The target is a polymerase beta nucleotidyltransferase domain-containing protein from Saganbacteria, possibly a single domain of it: MSKKNGVKKRVLFYLNSIAKKIPIKQAVLFGSYAQGRPGKYSDIDLAIFSPKFSDRTHLKDIKFLWTEAAKIDSQIEPLPFSTSEMRNVDPRSFLGEILKNGKIIYKK

The starting design is a 92-residue minibinder: SKQAIIAYYDYLYKELAKLLPDPKDRRALRQVIRALKFITRKSLKNPAGIVKDHISFINQQLASPHTGYSEEAKKVLRKLAAIGEKLVKILQ

Modelled complex:
């Protein structure tokens, strides 16, 4: 089994674990793993979209995602986004870059 | 400003990473700092409130039994939280 398959399996396991607790609309792998050029110590960058995430609860949302990631693979660096942020994305924003250059790895 | 806080964390990463010879520890520090920058960008609070949230996040990471931080990484993360405590006093 290649290292990329092992990472994908751990990421999907993480996302399925999260999905048992909150609805996930979509998750996007970005950064070096999405580009196929990870270094030895690269982060596994994930953008996770949920109707349960919001700017008002942002600290709680990122704490939740990071607590769950640490149980499975500490290389996983999850970022919470609300589903409302998907509607009017500035293509030049950080989120715009994620959606343009990232790889959808989970979708409801 | 949020931009000043973010720039200061880029500076702090460079300085604190010097204390961490193990690449795994430097990765841990980088991950936490990137989370703090993201929290800053998304925050609806004033600068002192933002930094209080940073401290809260760091302390959660330090308290978690699952993160697997080395003792060296924990020392640096505690230092980062202590810097945050000092910043809150300045910003109030």
């Amino acid at each position: 089994m290649s290292k990329k398959n092992g990472v994908k399996k751990r990421v999907l396991f993480y996302l399925n674990s999260i999905a048992k607790k909150i609805p996930i609309k979509q998750a996007v792998l970005f950064g070096s793993y999405a580009q196929g050029r990870p270094g030895k110590y690269s982060d596994i960058d994930l953008a996770i979209f949920s109707p349960k995430f919001s700017d008002r609860t942002h600290l709680k949302d990122i704490k939740f995602l990071w607590t769950e990631a640490a149980k499975i693979d500490s290389q996983i660096e999850p970022l919470p986004f609300s589903t409302s942020e998907m509607r009017n994305v500035d293509p030049r924003s950080f989120l715009g870059e994620i959606l343009k250059n990232g790889k959808i790895i989970y979708k409801k | 400003s949020k931009q000043a806080i973010i720039a200061y964390y880029d500076y702090l990463y460079k300085e604190l990473a010097k204390l961490l010879p193990d690449p795994k520890d430097r990765r841990a520090l980088r991950q936490v700092i990137r989370a703090l920058k993201f929290i800053t960008r998304k925050s609806l609070k004033n600068p002192a409130g933002i930094v209080k949230d940073h401290i809260s996040f760091i302390n959660q990471q330090l308290a978690s039994p699952h993160t697997g931080y080395s003792e060296e990484a924990k020392k640096v993360l505690r230092k980062l939280a202590a810097i945050g405590e000092k910043l809150v006093k300045i910003l109030q």

The target's site includes a helical stretch bearing His58, Leu59, Ile62, Lys63, Trp66 and Thr67, strand residues Glu77, Leu79, Pro80 and Phe81, and loop residues Tyr41, Asp43, Asp55 and Ser74. The binder meets it mainly with its second and third helices. All structures and binding effects here are computed rather than measured, so they may be mistaken.

## Threonine at 38

What happens on changing the binder's phenylalanine 38 to threonine? The modelled interaction gets much weaker. In the second helix, Phe38 lies against the target's Leu79, Pro80 and Phe81, whereas threonine hydrogen-bonds to the target's His58 instead. That bond seems a poor trade for covering a hydrophobic patch.

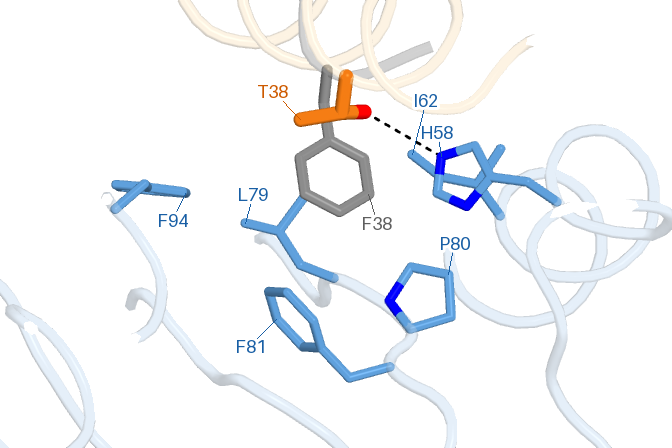
Phenylalanine 38 (gray) to threonine (orange), with target residues including His58, Leu79, Pro80 and Phe81 in blue. In every panel, a dashed line is a polar contact in that particular model; a bond that most other predictions lack is treated as absent in the text.

## Aspartate at 57

How does the binder fare with a change from phenylalanine 57 to aspartate, in the third helix? By the model, it is far less likely to bind. Phe57 rests on the target's Ile62 and Trp66, and the variant cannot be placed reliably. A short, charged side chain probably suits this oily surface badly.

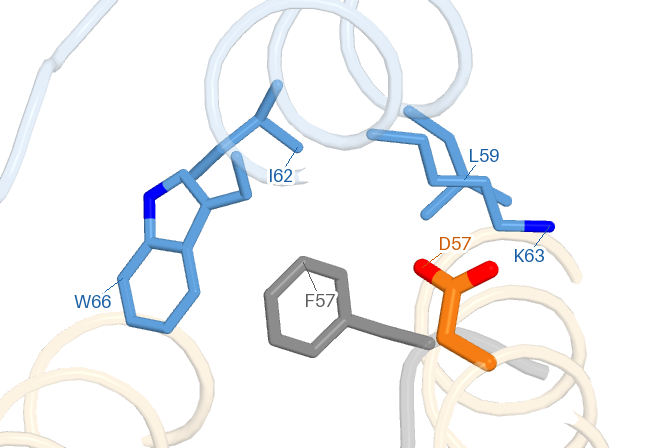
Phenylalanine 57 to aspartate, laid onto the earlier design's pose, near the target's Ile62 and Trp66.

## Tyrosine at 39

What about changing isoleucine 39 to tyrosine, in the second helix? Predicted binding falls sharply. The binder's Ile39 fits against the target's His58 and Ile62, but with tyrosine no dependable arrangement emerges. The spot may favor a compact hydrophobic group over a long ring.

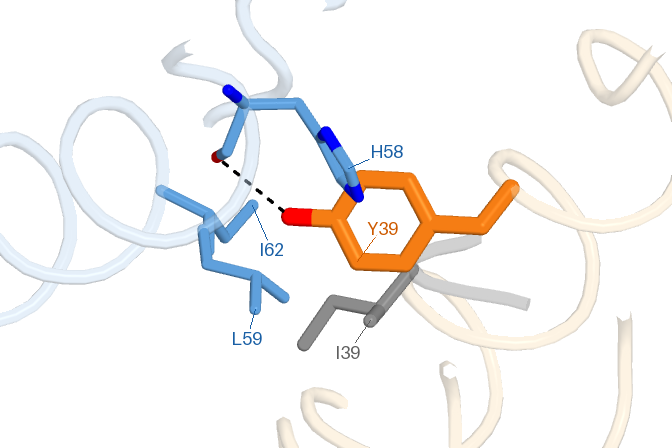
Isoleucine 39 to tyrosine, with the target's His58, Leu59 and Ile62.

## Leucine at 84

Does changing glycine 84 to leucine, in the binder's fourth helix, matter? The modelled interaction gets stronger, making this the best design so far. Neither residue keeps in touch with the target, so contacts do not explain the gain. Leucine favors helices more than glycine does and may steady the fold.

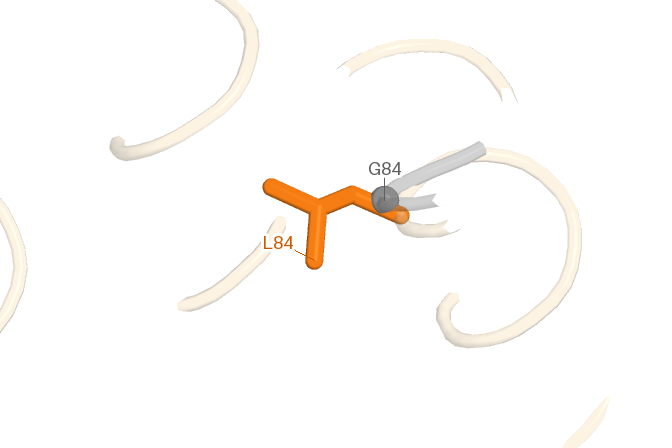
Glycine 84 to leucine, with no target residue close enough to draw.

## Methionine at 53

With Leu84 in place, what follows from changing aspartate 53 to methionine? The variant is less likely to bind, by the model. From the third helix, Asp53 touches the target's Leu59, and methionine reaches His58 as well. Wider contact brings no benefit, for reasons that remain unclear.

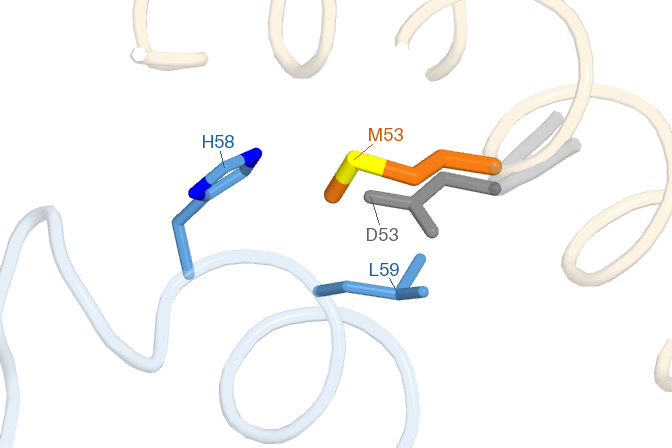
Aspartate 53 to methionine, beside the target's His58 and Leu59.

## Tyrosine at 42

What does changing lysine 42 to tyrosine do? It greatly weakens the modelled interaction. In the binder's second helix, Lys42 touches the target's His58 and forms salt bridges with its Asp55 and Glu85. Tyrosine keeps His58 and meets the target's Phe81 and Phe94, but aromatic contact apparently cannot replace the charge pairing.

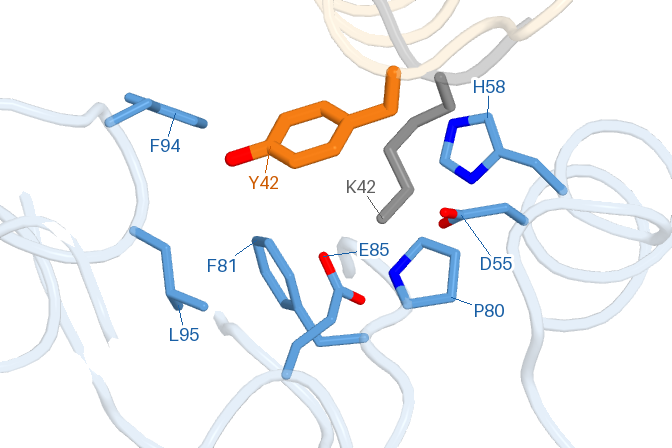
Lysine 42 to tyrosine, among the target's Asp55, His58, Phe81, Glu85 and Phe94.

## Asparagine at 39

How does a change from isoleucine 39 to asparagine turn out? The model makes binding much less likely. Asparagine still hydrogen-bonds to the target's His58 and now touches Leu59, but leaves Ile62. Farther away, the binder loses contacts with the target's Tyr41 and Asp43. Together with the tyrosine result, this suggests that both shape and hydrophobicity count here.

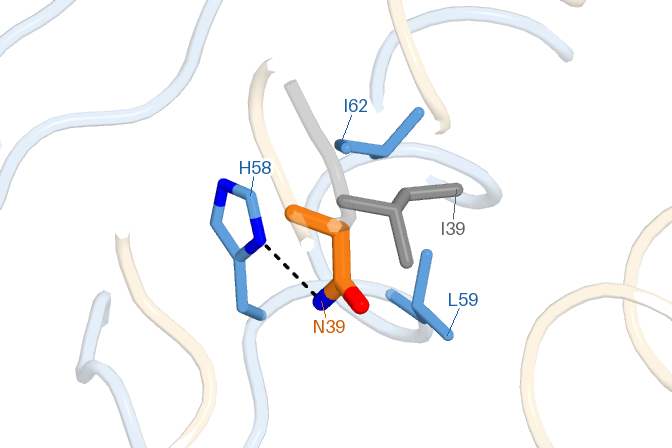
Isoleucine 39 to asparagine, with the target's His58, Leu59 and Ile62.

## Phenylalanine at 44

In a binder loop, what comes of changing leucine 44 to phenylalanine? The modelled interaction becomes far weaker. Leu44 only grazes the target's Asp55 and Arg56, while the ring settles against Asp55. A bulky nonpolar group may sit poorly beside that charge, though the contacts hardly explain so large a drop.

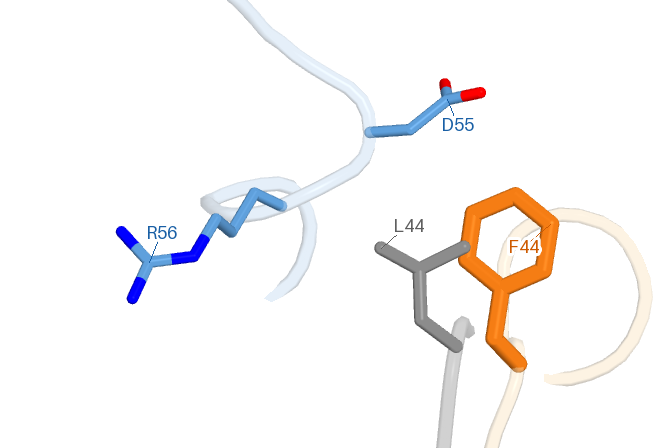
Leucine 44 to phenylalanine, near the target's Asp55 and Arg56.

## Glutamine at 42

And if the replacement is lysine 42 to glutamine? The binder is much less likely to bind, by the model, and its position on the target becomes uncertain. Glutamine is polar but neutral, so it cannot form salt bridges with the target's Asp55 and Glu85. As with tyrosine, the missing positive charge is the likely cause.

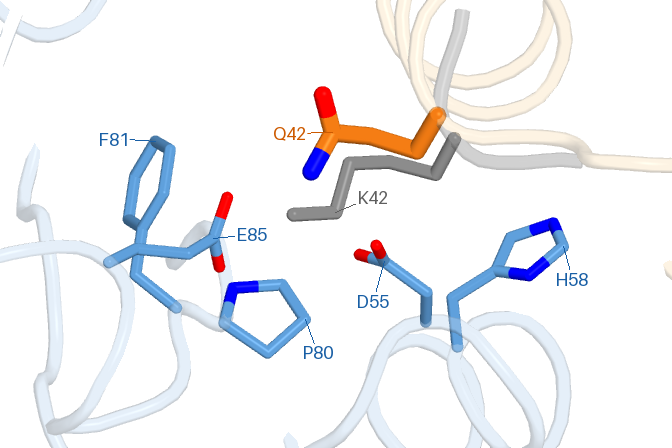
Lysine 42 to glutamine, with the target's Asp55, His58 and Glu85.

## Lysine at 31

What is the effect of changing glutamine 31 to lysine, in the second helix? The model rates binding as more likely, and Lys31 joins Leu84 in the best design so far. Both residues touch the target's Trp66 and hydrogen-bond to its Ser74 backbone. Lysine gives up a hydrogen bond to the target's Asp43 and lies along Glu77. Its positive charge may suit these acidic surroundings, although it makes no salt bridge.

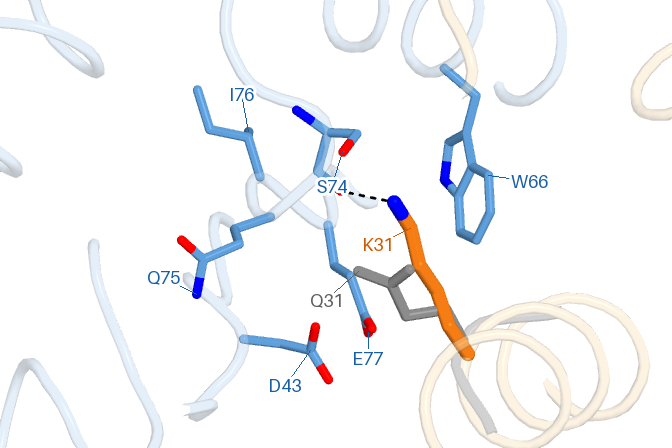
Glutamine 31 to lysine, with the target's Asp43, Trp66, Ser74 and Glu77.

## Leucine at 57

Where does changing phenylalanine 57 to leucine lead? To a much weaker modelled interaction. Leucine holds on to the target's Ile62 but loses Trp66, and the salt bridge from the binder's Arg34 to the target's Asp43 disappears. Hydrophobicity alone seems insufficient, since a broad ring may be needed to span Ile62 and Trp66.

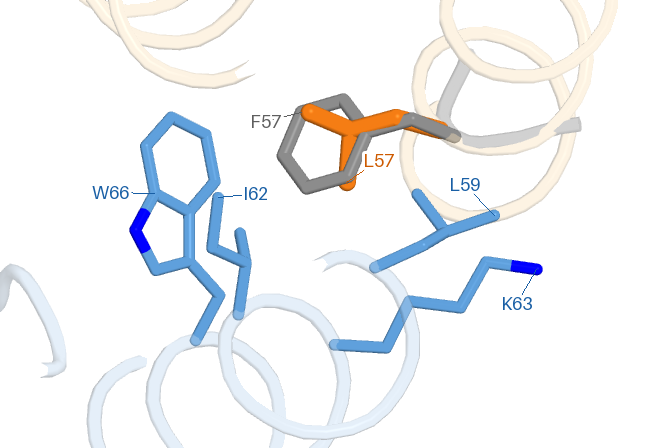
Phenylalanine 57 to leucine, beside the target's Ile62 and Trp66.

## Methionine at 24

What results from changing lysine 24 to methionine, early in the binder's second helix? Predicted binding stays about the same, so lysine remains. Either side chain leans on the target's Tyr41, which suggests that the charge contributes little.

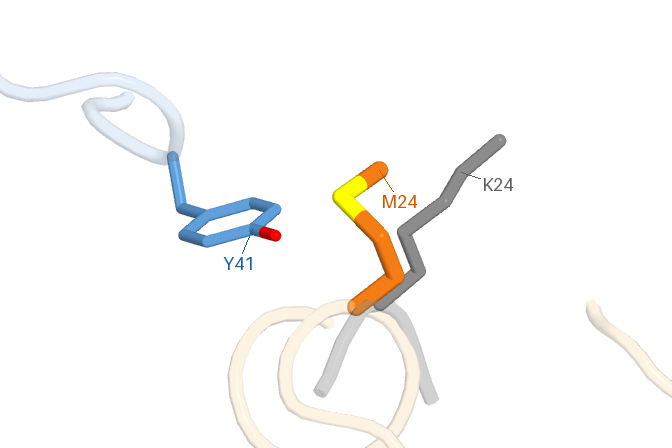
Lysine 24 to methionine, next to the target's Tyr41.

## Valine at 31

How does the design respond to changing lysine 31 to valine? Its modelled interaction gets far weaker. Valine still touches the target's Trp66 and Glu77, but its side chain cannot hydrogen-bond to the Ser74 backbone. Glutamine and lysine both make that bond, so a long side chain with a donor at its tip probably matters.

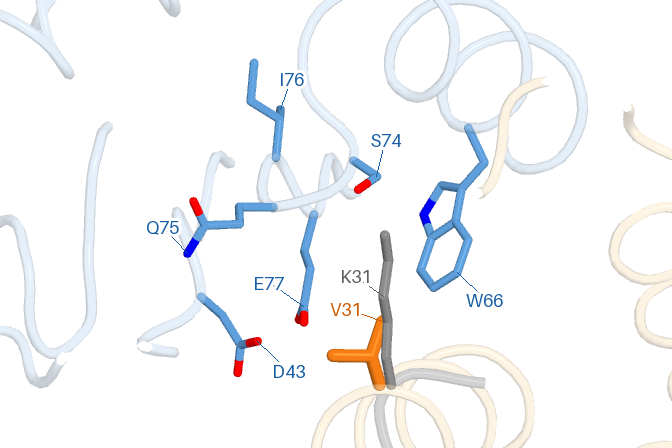
Lysine 31 to valine, with the target's Trp66, Ser74 and Glu77.

## Asparagine at 60

In the third helix, what does changing glutamine 60 to asparagine bring? The model finds binding about as likely as before, and glutamine stays. The shorter side chain keeps contact with the target's Lys63 but loses a hydrogen bond to its Thr67. That bond appears dispensable.

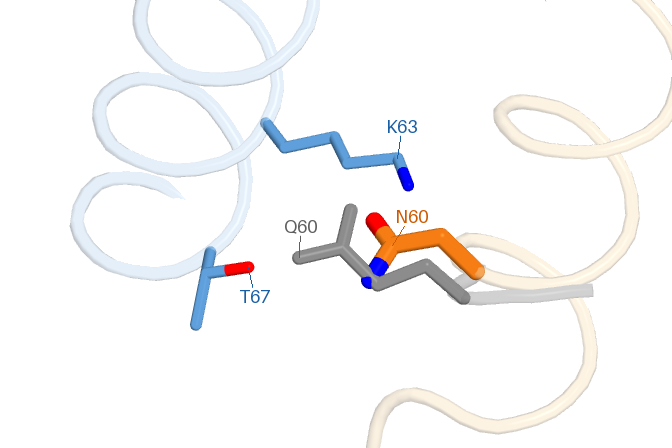
Glutamine 60 to asparagine, near the target's Lys63 and Thr67.

## Leucine at 38

How does changing phenylalanine 38 to leucine play out? The modelled interaction weakens. Phe38 now covers the target's Ile62, Leu79, Pro80 and Phe81, whereas leucine meets just His58 and Leu79. As with threonine, the binder's Arg34 loses its salt bridge to the target's Asp43. The milder loss here suggests that hydrophobic bulk helps, with the full ring serving best.

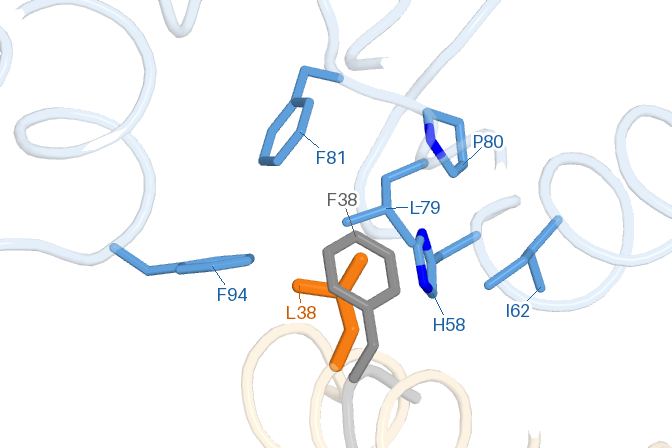
Phenylalanine 38 to leucine, among the target's His58, Ile62, Leu79, Pro80 and Phe81.

## Asparagine at 24

Does a change from lysine 24 to asparagine make a difference? The predicted chance of binding hardly moves, and the replacement is not kept. Asparagine touches the target's Tyr41 just as lysine and methionine do, so this position seems tolerant of varied chemistry.

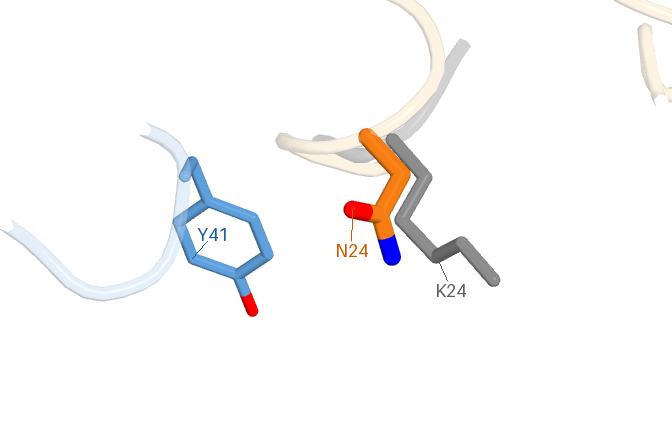
Lysine 24 to asparagine, next to the target's Tyr41.

## Phenylalanine at 60

What happens on changing glutamine 60 to phenylalanine? The variant is more likely to bind, by the model, and is kept. The ring retains the target's Lys63 and trades the Thr67 hydrogen bond for contact with Trp66. The binder's Ile39 and Phe57 also reach the target's Leu59, and Phe57 meets Lys63. A more continuous hydrophobic surface plausibly explains the gain.

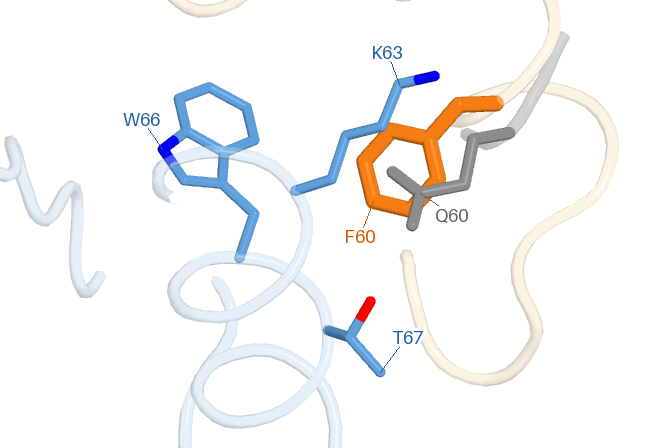
Glutamine 60 to phenylalanine, with the target's Lys63, Trp66 and Thr67.

## What the predictions favor

The best design overall carries Lys31, Phe60 and Leu84. It has a confidently modelled interface and is predicted to be far more likely to bind than the starting design.

Its sequence is: SKQAIIAYYDYLYKELAKLLPDPKDRRALRKVIRALKFITRKSLKNPAGIVKDHISFINFQLASPHTGYSEEAKKVLRKLAAILEKLVKILQ

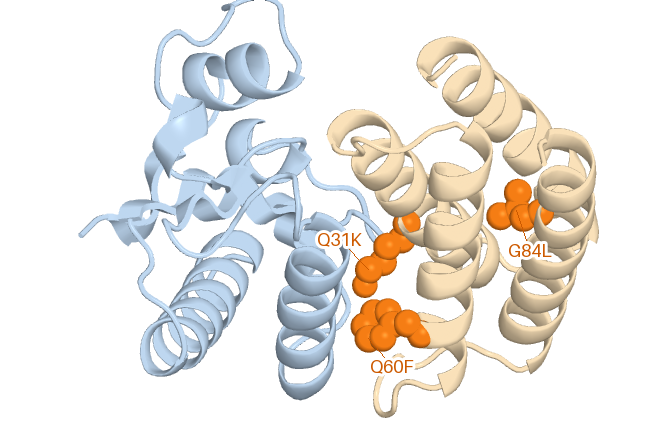
The final complex, with the target pale blue, the binder pale orange and the side chains that differ from the start as orange spheres.

The predictions favor a hydrophobic center built from the binder's second and third helices. Phe38 covers the target's Leu79, Pro80 and Phe81, compact Ile39 fits by its His58 and Ile62, and Phe57 and Phe60 lie against its Trp66.

Around that center, they favor long, positive side chains on the binder: Lys42 pairs with the target's Asp55 and Glu85, and Lys31 reaches its Ser74 backbone. Binder Arg34 also pairs with the target's Asp43, though it is never replaced here. Away from the interface, leucine is preferred to glycine at binder position 84, while position 24 is forgiving.

On the binder, the predictions argue against shrinking the rings at 38 and 57, putting tyrosine or asparagine at 39, neutralizing 42, or placing valine at 31. They also disfavor phenylalanine at 44 and methionine at 53, where touching more of the target still weakens the modelled interaction.